The binder covers the face of a β-sheet, and the loops at its edges, on the bacterial small ribosomal subunit protein bS6. The surface mixes leucines and aromatic rings with charged side chains. The binder is a nanobody, numbered sequentially along its chain rather than by an antibody scheme. All structures and outcomes here are computed: they are plausible predictions that no measurement has verified.

Target sequence: MERKYEGCFLLRGDLSDDEVEKEADFIERSILNEGGNIVKKELWGRKTLAYPIKKMEEAVYYLFYFTAPPDAIARIEDHFRRKENILRYLILQRKKLPEGEEVNAGTKSQ

Starting nanobody: QVQLQESGGGLVQPGGSLRLSCAASGTPISLLIMGWYRQAPGKERELVASITISGSIDYAESVEGRFTISRDNVKNTLYLQMNSLKPEDTAMYYCRDMLFGSWGQGTQVTVSS

Predicted complex (target, then binder):
Amino acid sequence: MERKYEGCFLLRGDLSDDEVEKEADFIERSILNEGGNIVKKELWGRKTLAYPIKKMEEAVYYLFYFTAPPDAIARIEDHFRRKENILRYLILQRKKLPEGEEVNAGTKSQ
Amino acid sequence: QVQLQESGGGLVQPGGSLRLSCAASGTPISLLIMGWYRQAPGKERELVASITISGSIDYAESVEGRFTISRDNVKNTLYLQMNSLKPEDTAMYYCRDMLFGSWGQGTQVTVSS
Repeated sequence: MERKYEGCFLLRGDLSDDEVEKEADFIERSILNEGGNIVKKELWGRKTLAYPIKKMEEAVYYLFYFTAPPDAIARIEDHFRRKENILRYLILQRKKLPEGEEVNAGTKSQ
Repeated sequence: QVQLQESGGGLVQPGGSLRLSCAASGTPISLLIMGWYRQAPGKERELVASITISGSIDYAESVEGRFTISRDNVKNTLYLQMNSLKPEDTAMYYCRDMLFGSWGQGTQVTVSS
């Protein structure tokens, strides 16, 4: 059964805008390839980190709202562990996702 | 680094209410994924409520409808309003920064007649 997830991704703060979008495309493809579906993506921008990670004092915060089978989450996360440009991530199951008009337009995404 | 300090615990009768606070420092609470956990005697810590960076809120089944998580980004403080308290809610309550892993020291909530 598919579940609803919010993923928070902290990307290296020294990435260019093009590199940020390239990493976002990788995150999206990782979710799709493991049987998930994207509901919404939100670029929150560069923010100061609570402490330096891999000598980065800033990170680009990128939020992904998606659905996936629960057993796919570990496989999706394996993709992210190997990416040097992804400093930190946290995927949490939610009962409700923010409303959006992306991949799931016409469902409860409003 | 993120530092967290809980307050507001205490002794209360069944049916009563308490409001827990968690003062955060080191980074804006709006950039954290925050949770309230509890640990009853002889049990493992369990997540009872969470609020993400986007403001998305989730509750454990055992507390839904009775507990309310909220945050005040100006005061940099996380709250847990606990209503209709039951003896089963007796536990040490902790706030946690789930993204970076910091824990507070905890505040005791005791519900007894």

Each round makes replacements in the nanobody and compares the variant with the running best, which is initially the starting design.

In CDR2, binder T52 hydrogen-bonds to target E6 and touches target R94. In CDR3, binder F100 lies against target L10, L49, A50, Y51 and I53. What is the predicted net effect of T52K with F100H?

A large predicted loss in binding. The variant finds no reliable placement on the target. Histidine may be too polar for that greasy patch, or lysine too long and positive beside target R94, but the two effects cannot be separated.

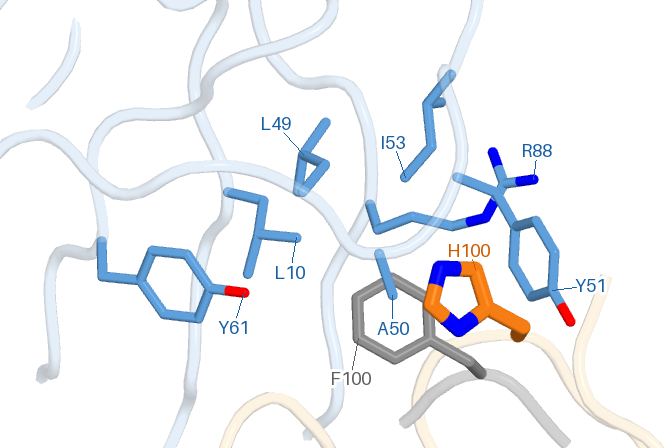
F100H beside target L10, L49, Y51 and I53, with the old side chain gray, the new one orange and target residues blue. In every panel, a dashed line is a polar contact in that particular model; only those that persist from model to model count as bonds in the text.

Binder T27, in CDR1, rests on target A50, which binder F100 also touches. Suppose someone claims that T27A with F100Y would impair recognition. Does the prediction agree?

No, recognition is predicted to improve, and both replacements enter the running best. Binder A27 still touches target A50. Binder Y100 lies against target A50 and Y51, and hydrogen-bonds to target Y61 and the A50 backbone. Tyrosine plausibly suits a site offering both nonpolar surface and polar partners, though T27A may share the credit.

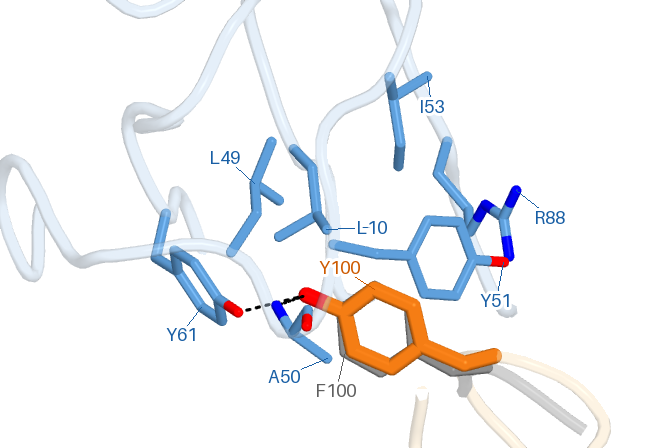
F100Y among target L10, A50, Y51 and Y61.

Binder L31, in CDR1, leans on target K47, binder T52 bonds to target E6, and binder Y100 holds the target's A50–Y51 loop. Is a variant with L31P, T52S and Y100A expected to retain less affinity?

Yes, far less is expected, and no dependable complex emerges. Losing the large ring is a likely cause, although proline could also distort CDR1.

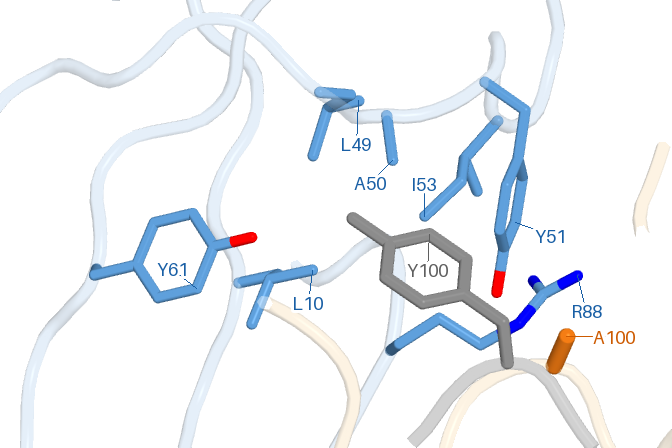
Y100A near target L10, A50, Y51 and Y61.

Binder I33 touches target C8 and L90, binder S50 hydrogen-bonds to target R94, and binder M98 meets target L92. Can I33V, S50F and M98L together be regarded as beneficial?

Yes, they are predicted to help, and all three carry forward. Binder F50 lies on target L92 and R94, V33 keeps target L90, and L98 only grazes the two leucines. Binder D58 gains a salt bridge to target R94, and binder L31 a backbone hydrogen bond to target Y61, while CDR2 gives up hydrogen bonds to target E6 and R94. Covering leucine and arginine with a ring may outweigh those exposed bonds, but no replacement is tested alone.

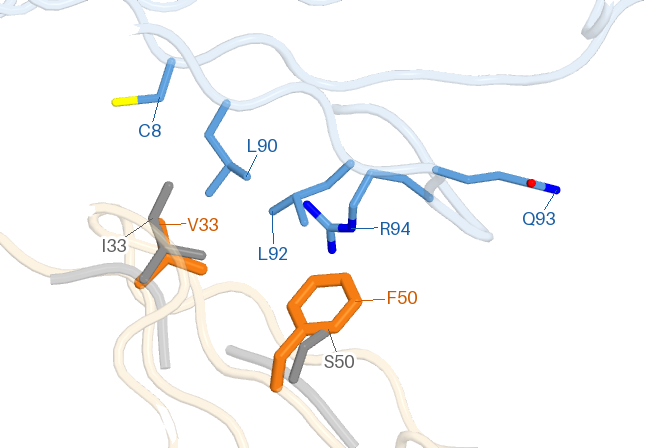
I33V and S50F beside target C8, L90, L92 and R94.

Binder F50 now covers target L92 and R94, binder S54 touches target W44, and binder L98 skims target L90 and L92. I only have budget for predicted improvements. Does F50K with S54D and L98S qualify?

It doesn't; predicted binding falls sharply, with no credible docked arrangement. Two nonpolar side chains disappear from beside the target's leucines, and the new charges may be repelled by target R94 and E6.

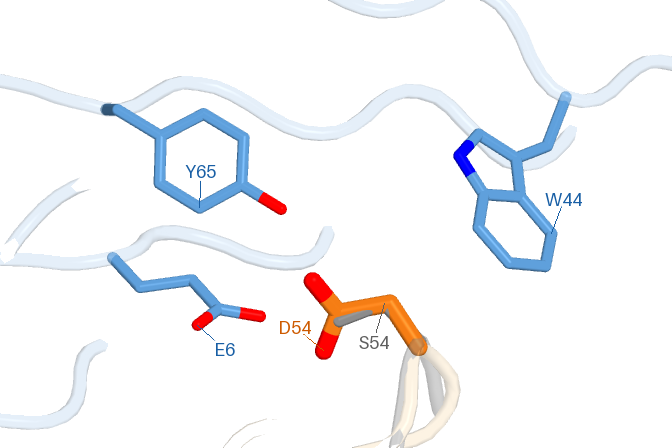
S54D, laid onto the earlier design's pose, near target E6, W44 and Y65.

Binder P28, in CDR1, has no lasting target contact. Binder F50 covers target L92 and R94, and binder Y100 touches target A50, Y51 and R88. What is the net effect of P28A, F50S and Y100F?

A large net loss is predicted. Binder A28 is likewise unengaged, S50 hydrogen-bonds to target R94, and F100 spreads over target L10 and L49 to Y51 without bonding to the backbone. CDR2's hydrogen bonds to target E6 return, evidently without compensating. Uncovering target L92 may hurt, as may losing a proline that stiffens CDR1.

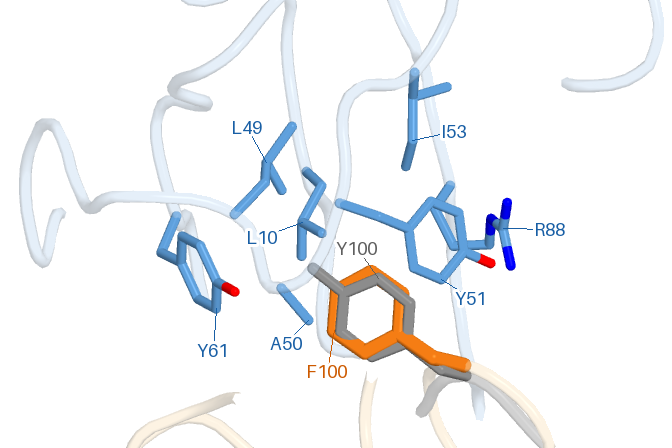
Y100F among target L10, L49, A50 and Y51.

Binder V33 sits on target L90, and binder S54 on target W44. True or false: V33L with S54K would impair recognition?

True, according to the prediction. Yet binder L33 reaches target L92 as well as L90, and binder K54 forms a salt bridge with target E42 while touching W44 and L63. The backbone bond from binder L31 to target Y61 disappears, so the longer side chains may shift the fit. Extra contacts need not mean a better design.

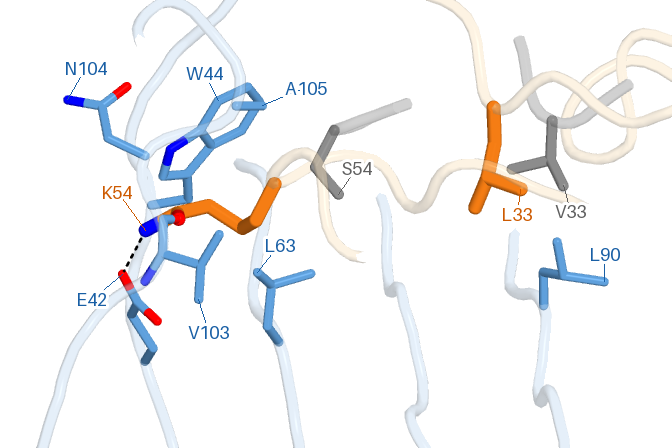
S54K and V33L with target E42, W44, L63 and L90.

Binder G26, in CDR1, only brushes target A50. Does the G26M variant retain less affinity than the running best?

Yes, it is predicted to retain less. Methionine makes no firmer contact, and binder L31 loses its bond to target Y61. Glycine may allow a loop shape that methionine disfavors.

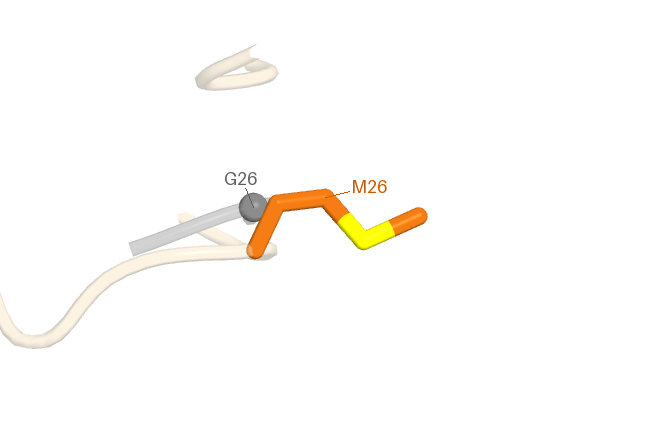
G26M, with no target residue near enough to be drawn.

Binder L99, in CDR3, nestles against target L10 and R88. Can L99R be regarded as beneficial for engaging the target?

No, it is predicted to be severely detrimental, leaving no trustworthy binding mode. This single replacement shows that the position matters. Arginine probably brings a positive charge into a largely nonpolar spot that already has target R88 beside it.

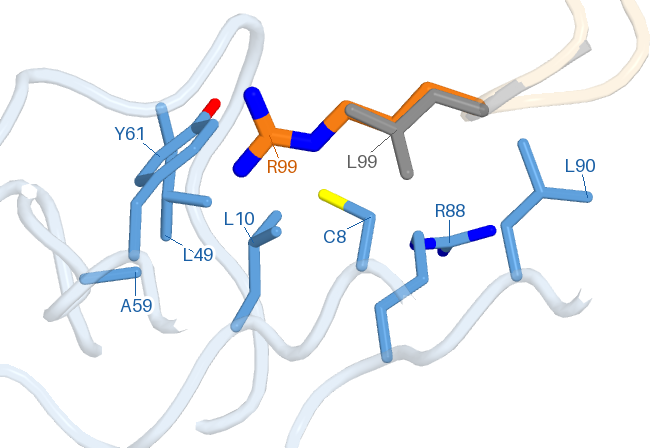
L99R, superimposed on the earlier design's pose, near target L10, Y61, R88 and L90.

Binder T52 touches target E6, binder L99 meets target L10 and R88, and binder Y100 grips target A50, Y51 and R88. If only gains are worth paying for, does T52V with L99I and Y100A qualify?

It doesn't; computed binding drops steeply. Binder I99 keeps the leucine's partners and adds target L90, but V52 makes only glancing contacts and A100 retains just target Y51. The missing ring is again a likely cause, though not an isolated one.

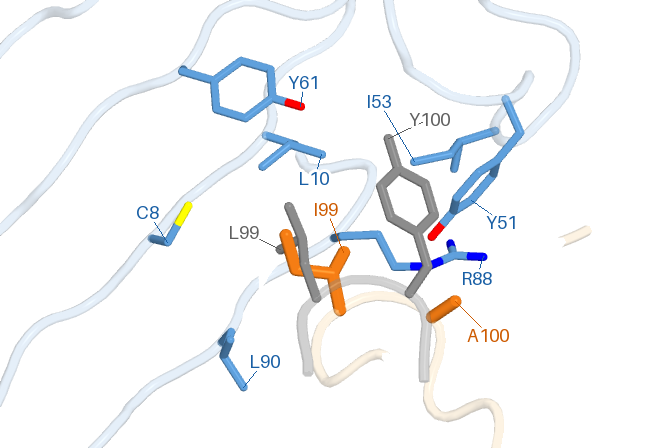
L99I and Y100A near target L10, Y51, R88 and L90.

Binder F50 rests on target L92 and R94, binder L98 grazes target L90 and L92, and binder Y100 bonds to the target A50 backbone. What net effect follows from F50S, L98I and Y100F?

A predicted net loss. Binder S50 hydrogen-bonds to target R94, I98 touches target L90, and F100 meets target L10 and Y51. Bonds to target E6 reappear, again without rescuing the design. Both rounds pairing F50S with Y100F fare worse, suggesting that at least one of those reversions is costly.

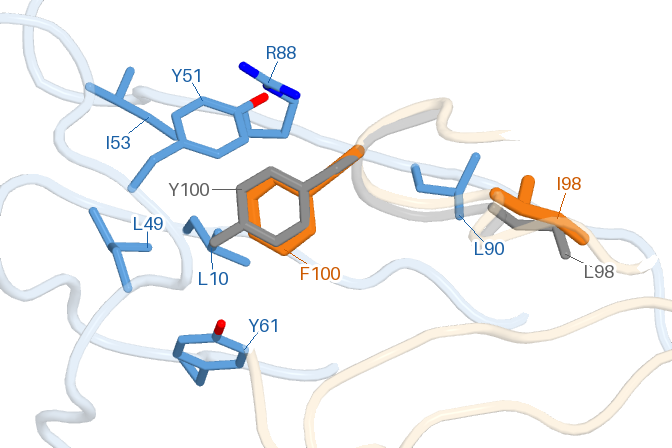
Y100F and L98I beside target L10, Y51, Y61 and L90.

Binder S54 touches target W44, while binder Y100 contacts target A50, Y51 and R88. Is it true that S54T with Y100F would impair recognition?

Not true; predicted recognition stays about level, and the running best is kept. Binder T54 only skims target W44, L63 and Y65, while F100 lies against target L10, Y51, I53 and R88. The tyrosine hydroxyl therefore looks dispensable here, perhaps because nonpolar contact makes up for it. That shifts suspicion for the earlier losses toward F50S.

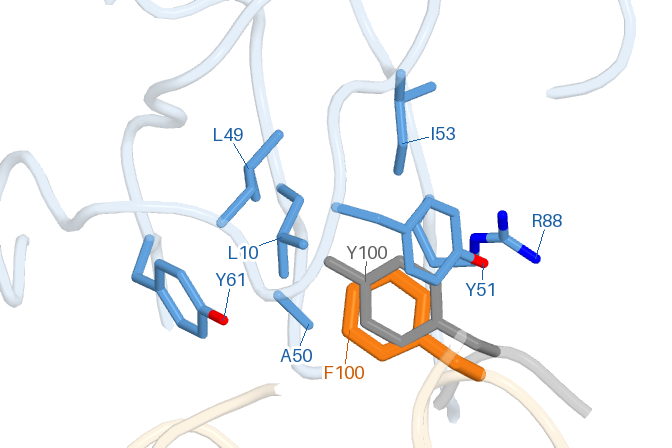
Y100F with target L10, Y51, I53 and R88.

Binder I53, in CDR2, lies against target W44 and Y61. Does the I53N variant retain less affinity?

Yes, much less is predicted. Asparagine hardly reaches target C8, W44 and Y61, and binder L99 and Y100 both lose target R88. A polar amide is probably a poor substitute for a hydrocarbon against these rings, and the disturbance seems to spread across the interface.

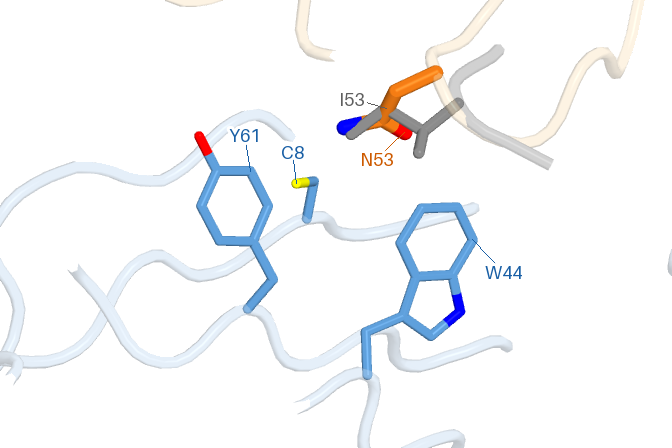
I53N beside target C8, W44 and Y61.

Binder D58, in CDR2, forms a salt bridge with target R94 and a hydrogen bond to the target K95 backbone. Binder L98 skims target L90 and L92, and binder L99 touches target L10 and R88. Are D58T, L98F and L99F jointly beneficial?

No, they are predicted to be highly detrimental, and the variant cannot be placed with any certainty. Two adjacent rings may crowd the sheet, while threonine gives up the charge pairing. Either could be responsible.

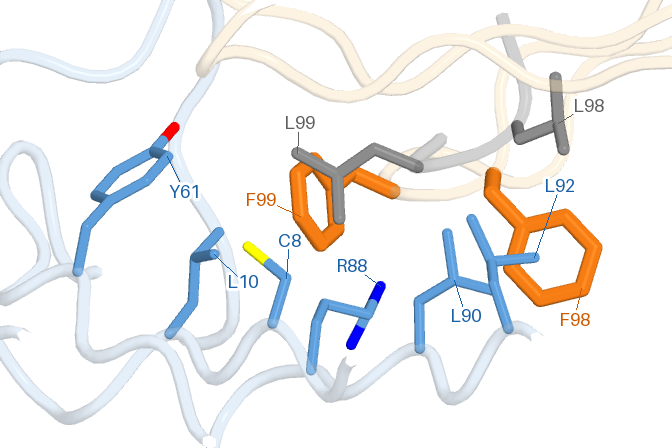
L99F and L98F near target L10, Y61, L90 and L92.

Binder V33 touches target L90, and binder I57, in CDR2, just brushes target R94. With a budget reserved for better binders, does V33N with I57W qualify?

It doesn't; modelled binding goes far down. Binder N33 still touches target L90, and W57 makes a backbone hydrogen bond to target R94, but binder L31 loses its bond to target Y61 and binder Y100 leaves target R88. An amide against leucine may be unfavorable, though the bulky tryptophan could also be at fault.

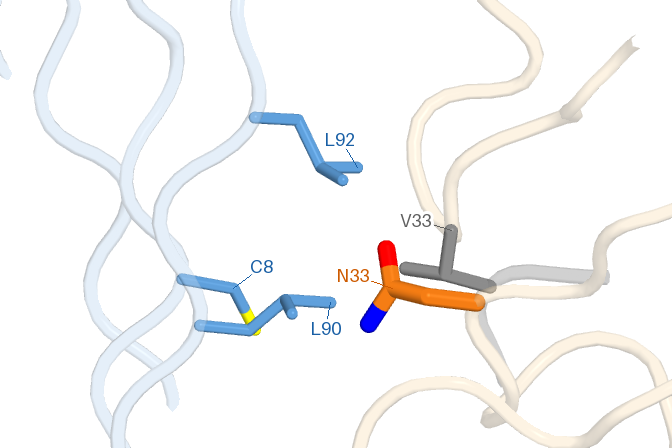
V33N beside target C8, L90 and L92.

Binder L31 leans on target K47 and makes a backbone hydrogen bond to target Y61. What is the net effect of L31H?

A predicted net gain, and L31H joins the running best. Histidine keeps both contacts and adds a hydrogen bond to the target T48 backbone. Elsewhere, binder S56 bonds to target R94 and binder L99 reaches target Y61. A flat, polar ring probably suits this strand because it can lie along the lysine while satisfying a backbone group.

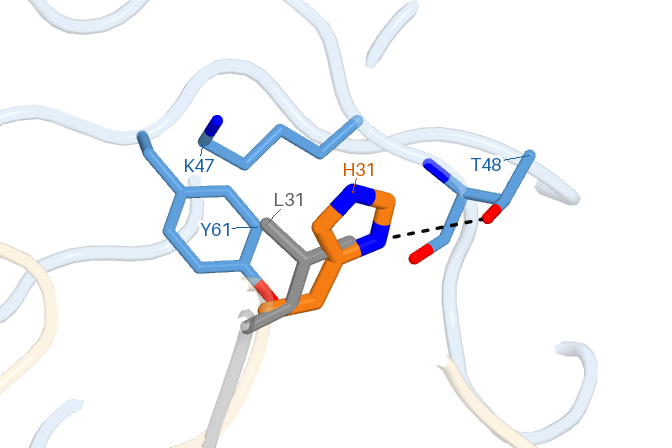
L31H with target K47, T48 and Y61.

Binder S54 touches target W44, and binder D58 holds target R94 and K95. Would it be true to say that S54V with D58W impairs recognition?

True; the predicted impairment is large. Binder V54 still touches target W44, but W58 scarcely meets target R94, losing the salt bridge and the bond to target K95. Binder L99 also loses target Y61 and R88. Removing the acid from this basic loop is the likelier cause, though valine is not cleared.

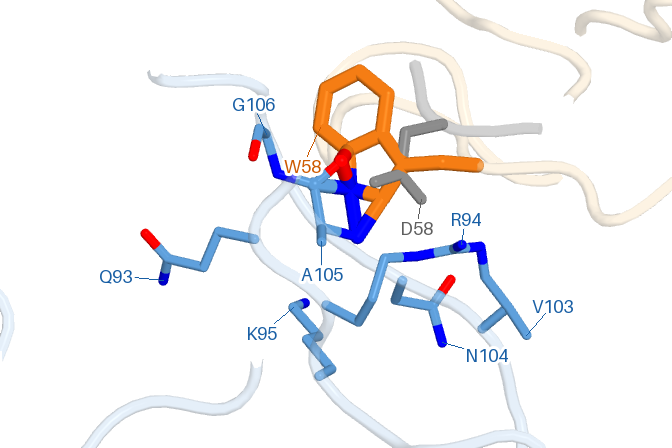
D58W near target Q93, R94 and K95.

Binder Y59, in CDR2, makes a backbone hydrogen bond to target K95. Binder L99 contacts target L10, Y61, R88 and L90, and bonds through the backbone to R88. Does a variant with Y59L and L99R retain less affinity?

Yes, far less is predicted, and no convincing complex forms. L99R was already damaging alone, so the misplaced charge is probably explanation enough, and little can be learned about Y59L.

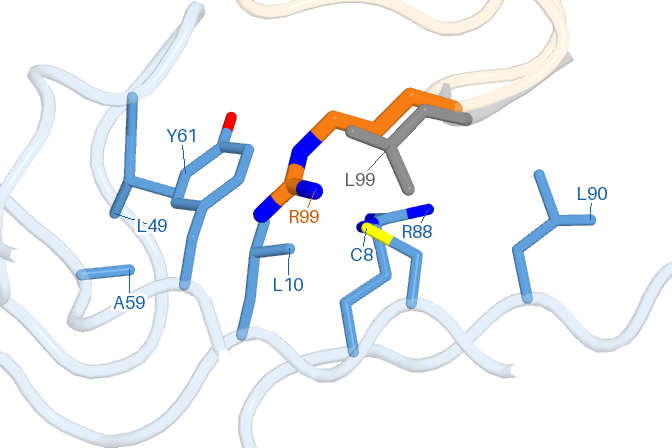
L99R, overlaid on the earlier design's pose, among target L10, Y61, R88 and L90.

The overall best design carries T27A, L31H, I33V, S50F, M98L and F100Y. It is predicted to bind far better than the start, with a confidently modelled interface.

Final nanobody: QVQLQESGGGLVQPGGSLRLSCAASGAPISHLVMGWYRQAPGKERELVAFITISGSIDYAESVEGRFTISRDNVKNTLYLQMNSLKPEDTAMYYCRDLLYGSWGQGTQVTVSS

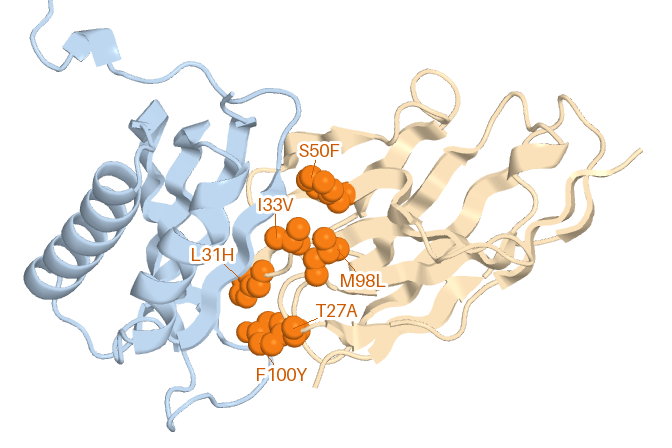
The whole final complex, with the target pale blue, the binder pale orange and side chains that differ from the start as orange spheres.

For this target, the predictions favor nonpolar side chains over the sheet. The clearest cases are binder L99 against target L10, Y61, R88 and L90, and binder I53 against target W44 and Y61. Evidence from combined replacements supports binder V33 on target L90 and a ring at binder position 50 over target L92 and R94. Binder position 100 appears to need tyrosine or phenylalanine beside target Y51.

At the edges, the predictions favor well-matched polar groups: binder H31 at target K47 and T48 and, less directly, binder D58 at target R94 and K95. They support keeping binder G26 and a small serine or threonine at binder position 54.

The replacements most clearly to avoid are L99R, I53N and, less severely, G26M. Shrinking binder position 100 to alanine or stripping the charge from binder position 58 also looks risky. In these predictions, an added salt bridge or hydrogen bond is no guarantee of improvement, and the designs that advance keep the target's nonpolar surface covered.